# Reading an antibody interface on an integron gene cassette protein

The antibody in this study covered a largely helical surface of an integron gene cassette protein: a patch of mostly small and nonpolar side chains, bordered by a loop carrying an aspartate. Every structure and binding outcome here came from computation, and none was tested in the laboratory.

Target sequence: MPTIRIRMTGSREDADTLLTILHGIDGIEHVEEIDDETAYARDDSSSNELTDDNGSELFMIEVLAADRLHGDAVRAVTEVEASLLGAVVEFVDEF

Starting Fv: VH: QVQLVQSGAEVKKPGESVKVSCKASGYTFTSYFIHWVRQAPGQGLEWMGWINPKNGDTQYNEKFKGRVTITADKSTSTAYMELSSLRSEDTAVYYCARLSVLIDYWGQGTTVTVSS VL: DIQMTQSPSSLSASVGDRVTITCKASQNINNLLAWYQQKPGKAPKLLISSANYLQSGVPSRFSGSGSGTDFTLTISSLQPEDFATYFCQQSVGFRVTFGQGTKVEIK

Folding the sequences together gives this model.
């Protein structure tokens, strides 16, 4: 089952919108926002490393698709929706 | 199998409201959005909005300017679309649908006639 | 919103003809385009998803192509049951738009 890993820069509202859309796609086994505070929060007391200069935040979303066709649909939806939201996304092999 | 079964035809006067139901079966109702799409006689398809039945979130086509309300009842696996302040140009067949990038399912359609 | 422009709006054709219908999106939609067939009094029937993925039970004479903004539905040899109206739809998430439709009529 292909795993699609998405890094998104935008607002909490943008991330919630993208998650909502992703949950609505047929053939998606799992959609989860990744919280990486467990390891890196211990090293940094500020706890806001995921926020850029303009108050935009960094979000990490993991999608488990049923097969390659559904994985390709996830990538295409993510790209088009991010463009409509004015958010920036990239697909990564790991966070 | 997945089915979307809509309520029956309606005849309304201008200024009234109509509420169309869409009962879903054959899948986990809360896992997928329900869309509403209408088609006036001899015209194309017009998207009205969607609801996420899990949490009640909606998005609407701005053309309807707050006249449309889409709701869902999880206990009956039923979505509703209410259109208020009806006009003659709202005469159409109204569909509920589970639309996706790869697979969809459509209700049978509900004819709403608005006449004076 | 993403606008979908179909052409032609109607065409007349004979059984056995090759028919081509085009759809243009106002912005890049990758391959997130669907083609529907609709007959009078019926709900739309999905023929093709993701620009070129033929749905189960749809005859192989139907094919789709394109990506980005320009898309084509082709019927290689028109059959009597293919006289209908055809719509494109952008299938990007849940902000749905449809083309205005192409009516295929018997000549």
């Amino acid at each position: 089952m292909p795993t699609i890993r998405i890094r998104m820069t935008g607002s909490r509202e943008d991330a919630d919108t993208l998650l909502t859309i992703l949950h609505g796609i047929d053939g998606i086994e799992h959609v989860e926002e990744i919280d990486d505070e467990t390891a890196y929060a211990r090293d940094d007391s500020s706890s806001n490393e995921l926020t850029d200069d303009n108050g935009s935040e960094l979000f990490m979303i993991e999608v488990l698709a049923a097969d390659r066709l559904h994985g390709d649909a996830v990538r295409a939806v993510t790209e088009v929706e991010a463009s409509l939201l004015g958010a920036v996304v990239e697909f990564v092999d790991e966070f | 199998q997945v089915q979307l079964v809509q309520s029956g035809a309606e005849v309304k006067k201008p200024g009234e409201s109509v509420k169309v139901s869409c009962k879903a079966s054959g899948y986990t109702f809360t896992s997928y959005f329900i869309h509403w799409v209408r088609q006036a006689p001899g015209q194309g398809l017009e998207w009205m909005g969607w609801i996420n039945p899990k949490n009640g979130d909606t998005q609407y086509n701005e053309k309807f300017k707050g006249r449309v309300t889409i709701t869902a009842d999880k206990s009956t696996s039923t979505a509703y679309m209410e259109l208020s302040s009806l006009r003659s140009e709202d005469t159409a067949v109204y569909y509920c649908a589970r639309l996706s990038v790869l697979i969809d399912y459509w209700g049978q359609g509900t004819t709403v006639t608005v006449s004076s | 919103d993403i606008q979908m422009t179909q052409s032609p709006s109607s065409l007349s054709a004979s059984v056995g003809d090759r028919v081509t219908i085009t759809c243009k999106a106002s912005q890049n939609i990758n391959n997130l385009l669907a083609w529907y067939q609709q007959k009078p009094g019926k709900a739309p029937k999905l023929l093709i998803s993701s620009a070129n993925y033929l749905q189960s039970g749809v005859p192989s004479r139907f094919s789709g192509s394109g990506s980005g903004t320009d898309f084509t539905l082709t019927i290689s040899s028109l059959q009597p049951e293919d006289f209908a109206t055809y719509f494109c739809q952008q299938s990007v998430g849940f902000r749905v738009t449809f083309g205005q439709g192409t009516k295929v009529e018997i000549k």

HC and LC mark the antibody's heavy and light chains, each numbered sequentially rather than by an antibody scheme. Residues without either label belong to the target. Each round was compared with the parent, the best design up to that point.

## The light chain along the helix

Round 1 changed L to I at LC position 32, in CDR-L1, where the leucine rested against target A76 and V77. Predicted binding was weaker, and the complex could not be modelled with confidence. Isoleucine branches closer to the backbone than leucine, so shape probably mattered more here than hydrophobicity alone.

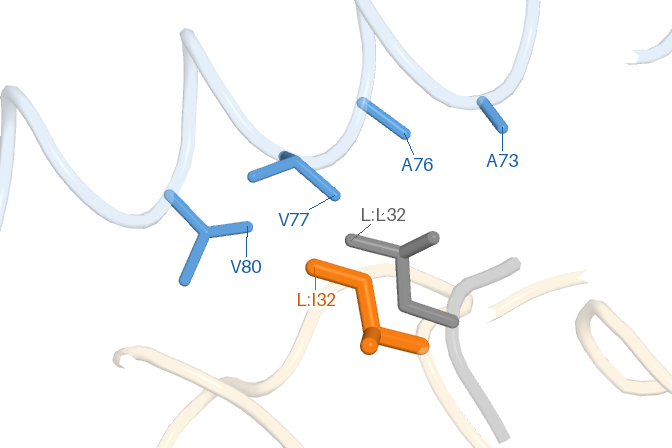
The mutation of L to I at LC 32 is shown near target A73, A76, V77 and V80, with the old side chain gray, the new one orange and the target blue. Throughout, dashed lines are the polar contacts of just the one model drawn; the text follows the consensus of the predictions, so the two can differ.

Round 2 tried L to V at the same position, together with S to N at HC position 31, where the serine only grazed target H23. Computed binding went down, again without a reliable pose. Valine shares isoleucine's early branch and may have fitted poorly too, although the asparagine could have contributed.

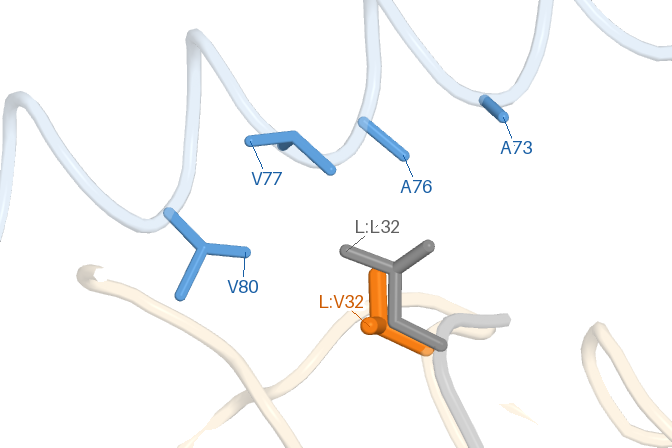
Valine replaces leucine at LC 32 near target A73, A76, V77 and V80, with the variant overlaid on the parent's pose.

Round 3 paired Y to K at LC position 53 with R to I at LC position 95. The tyrosine, in CDR-L2, lay against target L69, while the arginine had no lasting contact. The pair weakened predicted binding and left the pose uncertain. Lysine plausibly covered a leucine less well than a flat ring did, but neither mutation was tested alone.

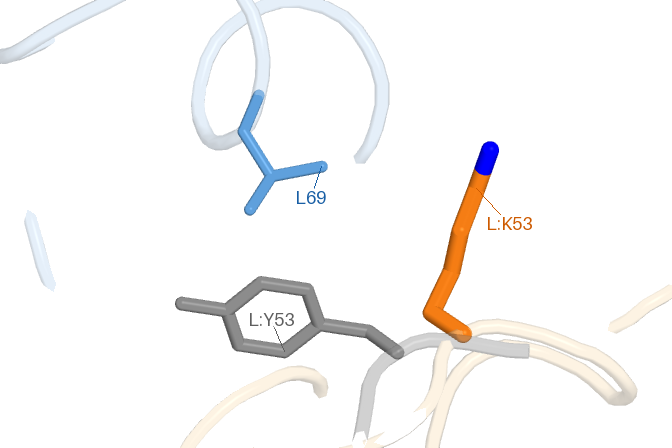
Lysine replaces tyrosine at LC 53 beside target L69.

## The two CDR3 loops

Round 4 changed L to Q at HC position 102, where the leucine touched target L69, H70 and A73. Computed binding stayed about level. Glutamine kept only the L69 contact, suggesting that this position tolerated a polar group and some loss of packing.

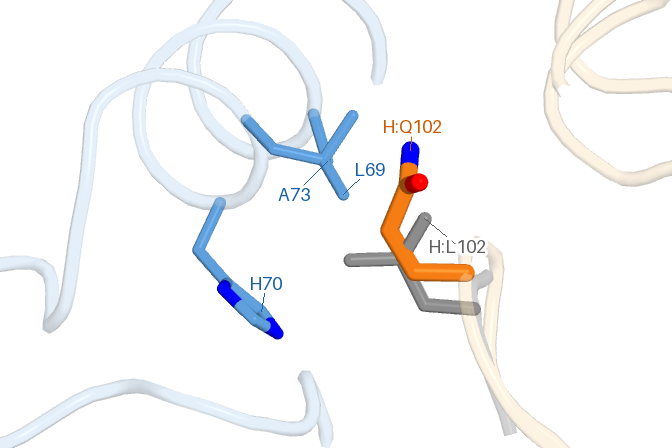
Glutamine replaces leucine at HC 102 near target L69, H70 and A73.

Round 5 made a single mutation, R to Y at LC position 95, replacing the arginine that had no steady partner. Predicted binding was essentially unchanged. The tyrosine found no partner either, which probably explained the indifference. The starting design remained the parent.

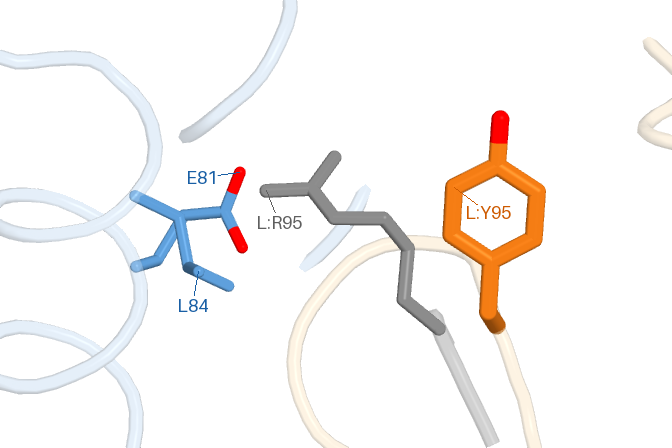
Tyrosine replaces arginine at LC 95, drawn with target E81 and L84.

Round 6 combined L to V at HC position 102, the residue over target L69, H70 and A73, with F to L at LC position 94, which touched target I21. Computed binding went up, and both mutations were carried forward. HC V102 gave up A73, and HC F33 lost T20, but LC L94 now reached T20, I21 and G24. The flexible leucine may have nestled into the helix better than the ring, though its share of the gain was not isolated.

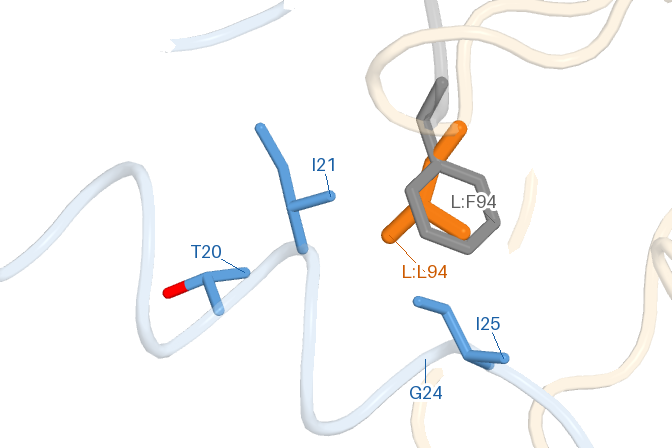
Leucine replaces phenylalanine at LC 94 near target T20, I21, G24 and I25.

## CDR-H1 beside the aspartate loop

Round 7 changed Y to N at HC position 32, whose ring leaned on target D26. Predicted binding was stronger, making this the new parent. The asparagine kept the contact and added a hydrogen bond to D26. A short amide donor likely suited the acidic residue better than a bulky ring.

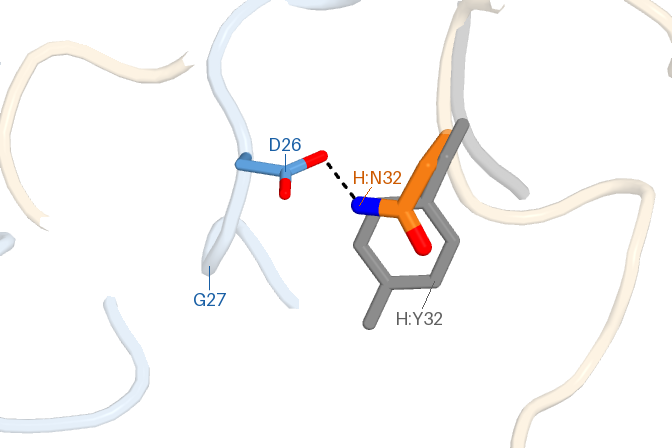
Asparagine replaces tyrosine at HC 32 beside target D26 and G27.

Round 8 moved next door with F to D at HC position 33, where the phenylalanine now covered target H23 and G24. Computed binding fell sharply, and no dependable pose emerged. Glycine leaves room for a ring to lie close to a helix. Aspartate probably lost that packing while bringing a negative charge near the acidic loop.

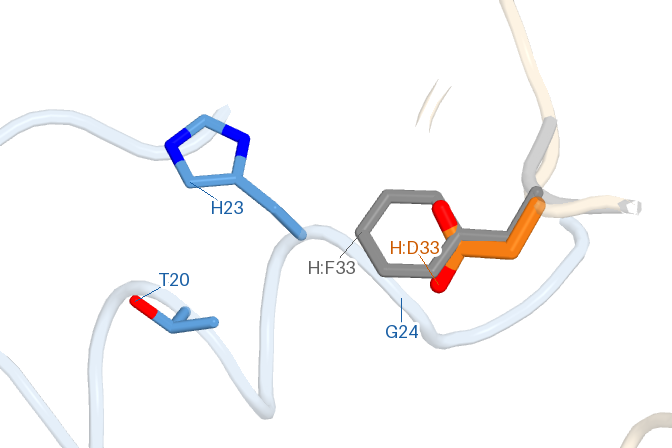
Aspartate replaces phenylalanine at HC 33 near target T20, H23 and G24.

Round 9 changed F to M at HC position 33, over the same two residues, and L back to F at LC position 94, where leucine touched target T20, I21 and G24. The result was much weaker predicted binding, with an unresolved pose. Earlier designs had accommodated LC F94, so suspicion fell on the lost HC ring, but the pairing prevented a firm conclusion.

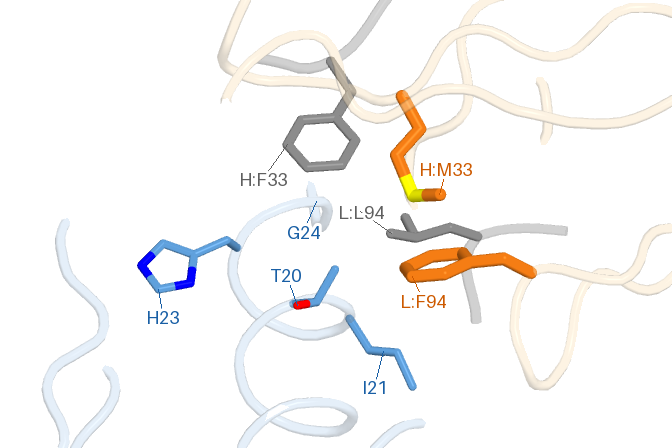
Phenylalanine at LC 94 and methionine at HC 33 are shown with target T20, I21, H23 and G24.

## CDR-H2 and CDR-H3

Round 10 introduced N to Y at HC position 52, which had no stable contact, and V to F at HC position 102, which touched target L69 and H70. Computed binding rose, and both entered the parent. HC Y52 brushed H23, HC F102 added A73, and HC F33 regained T20. Meanwhile, HC N32 lost its hold on D26 and HC V101 left A73. Broader coverage by the two rings may have outweighed those losses, but the credit could not be divided.

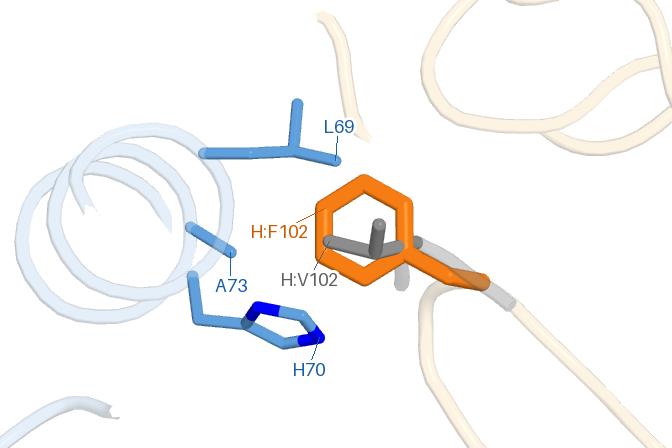
Phenylalanine replaces valine at HC 102 near target L69, H70 and A73.

Round 11 changed R to P at HC position 98. This arginine had formed a salt bridge with target D26 in the starting design but had no steady contact in the parent. Predicted binding was far weaker. Proline made no contact either, while HC W50 lost T20 and LC N30 shifted from A76 to V80. Proline at the base of CDR-H3 may have distorted the loop, and losing a positive charge near D26 may also have hurt.

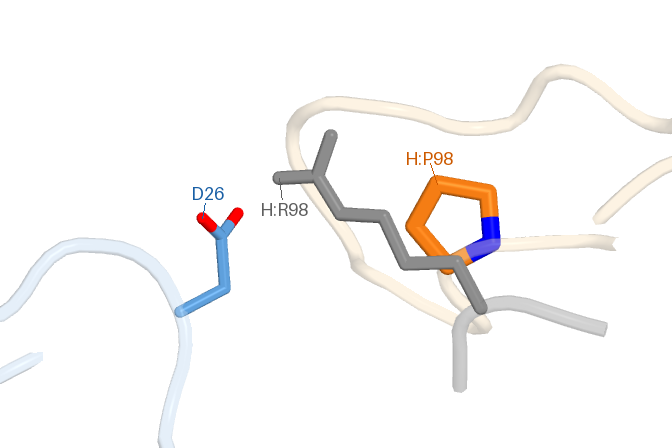
Proline replaces arginine at HC 98, drawn with target D26.

Round 12 changed S to R at HC position 100, which touched target D26, and F to Y at HC position 102, which lay on L69, H70 and A73. Computed binding dropped. Yet HC R100 contacted G24, I25 and D26, hydrogen bonding to the backbone of the first two. HC Y102 kept the old contacts and added packing and a backbone hydrogen bond with D26, and HC V101 regained A73. These gains did not explain the outcome, though burying polar groups may have carried a cost.

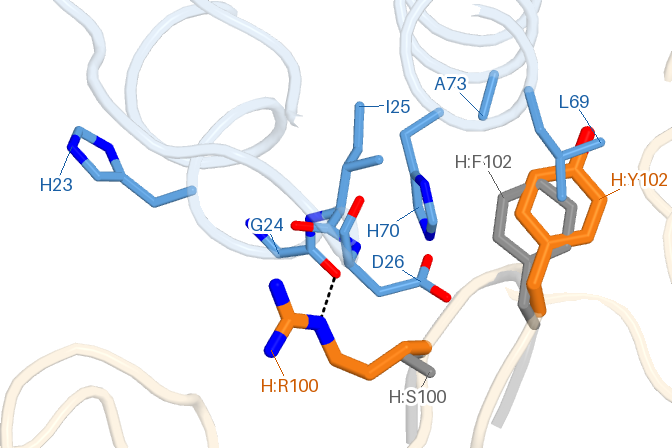
Arginine at HC 100 and tyrosine at HC 102 are shown with target H23, G24, I25, D26, L69, H70 and A73.

## CDR-L3 and CDR-H1 around the G24 helix

Round 13 changed L to P at LC position 94, where leucine now touched target T20 and I21. This lowered computed binding. Proline retained only I21, and HC F33 lost H23, although HC I103 gained D26. The short, rigid residue probably covered less of the helix.

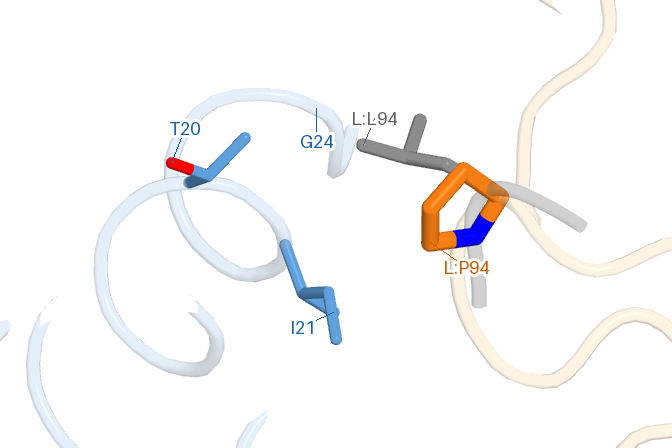
Proline replaces leucine at LC 94 near target T20, I21 and G24.

Round 14 changed V to F at LC position 96, a residue with no persistent target contact. Predicted binding strengthened, and the mutation was kept. The phenylalanine had no steady contact either, but HC I103 came to rest on target D26. The effect was presumably indirect, perhaps through packing between the antibody chains that adjusted CDR-H3.

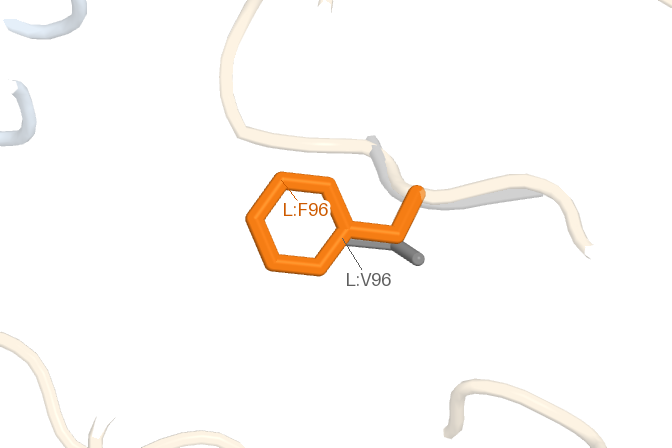
Phenylalanine replaces valine at LC 96, with no target residue close enough to draw.

Round 15 changed F to Y at HC position 33, whose ring spanned target T20, H23 and G24. Computed binding went down steeply, and the model gave no trustworthy pose. Tyrosine adds only a hydroxyl, which suggested a snug site with little room for an extra polar group.

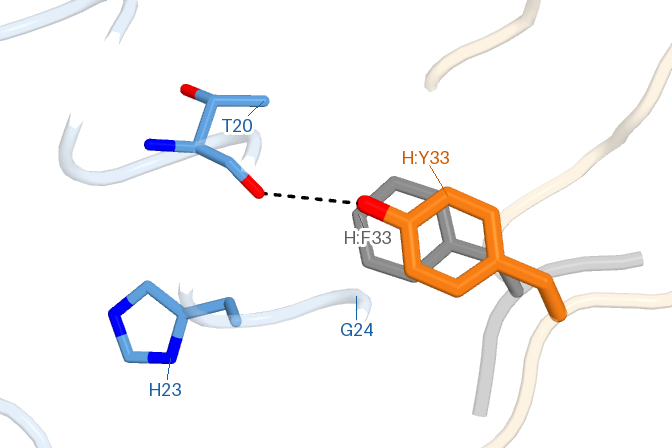
Tyrosine replaces phenylalanine at HC 33 near target T20, H23 and G24.

## What this surface asked of a binder

The best design came from round 14, with a confidently modelled interface and much stronger predicted binding than the start. It carried N32, Y52 and F102 in HC, and L94 and F96 in LC.

Final Fv: VH: QVQLVQSGAEVKKPGESVKVSCKASGYTFTSNFIHWVRQAPGQGLEWMGWIYPKNGDTQYNEKFKGRVTITADKSTSTAYMELSSLRSEDTAVYYCARLSVFIDYWGQGTTVTVSS VL: DIQMTQSPSSLSASVGDRVTITCKASQNINNLLAWYQQKPGKAPKLLISSANYLQSGVPSRFSGSGSGTDFTLTISSLQPEDFATYFCQQSVGLRFTFGQGTKVEIK

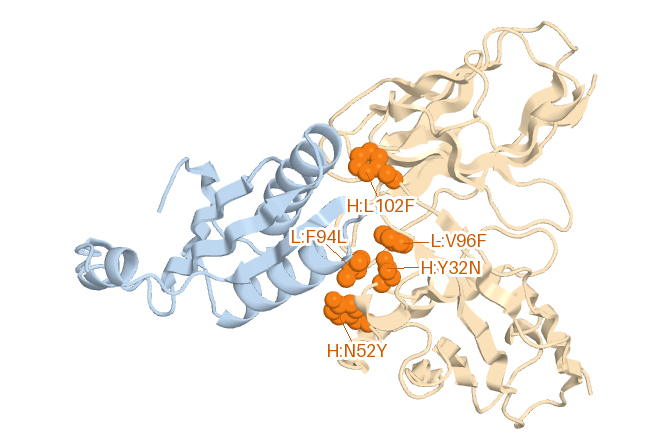
The final complex shows the target in pale blue, the binder in pale orange and side chains that differ from the start as orange spheres.

The predictions favored close, mostly nonpolar packing on the helices. Over target T20, I21, H23 and G24, that meant phenylalanine at HC 33 and leucine at LC 94, flanked by HC W50 and Y52. Across A76, V77 and V80 it meant leucine at LC 32, with LC V92 alongside and LC N30 hydrogen bonding to E79. Around L69, H70 and A73, the best model used HC F102 and LC Y53, though HC 102 accepted several side chains.

Target D26 was the polar anchor, finally held by hydrogen bonds from the small HC S100 and the backbone of HC V101 and F102. Asparagine at HC 32 and phenylalanine at LC 96 were also favored, despite lacking steady contacts in the final model.

The predictions argued against replacing HC F33, even with tyrosine, against early-branching side chains at LC 32, and against proline at HC 98 or LC 94. Larger polar residues in CDR-H3 also deserved caution, since extra contacts alone did not ensure stronger computed binding.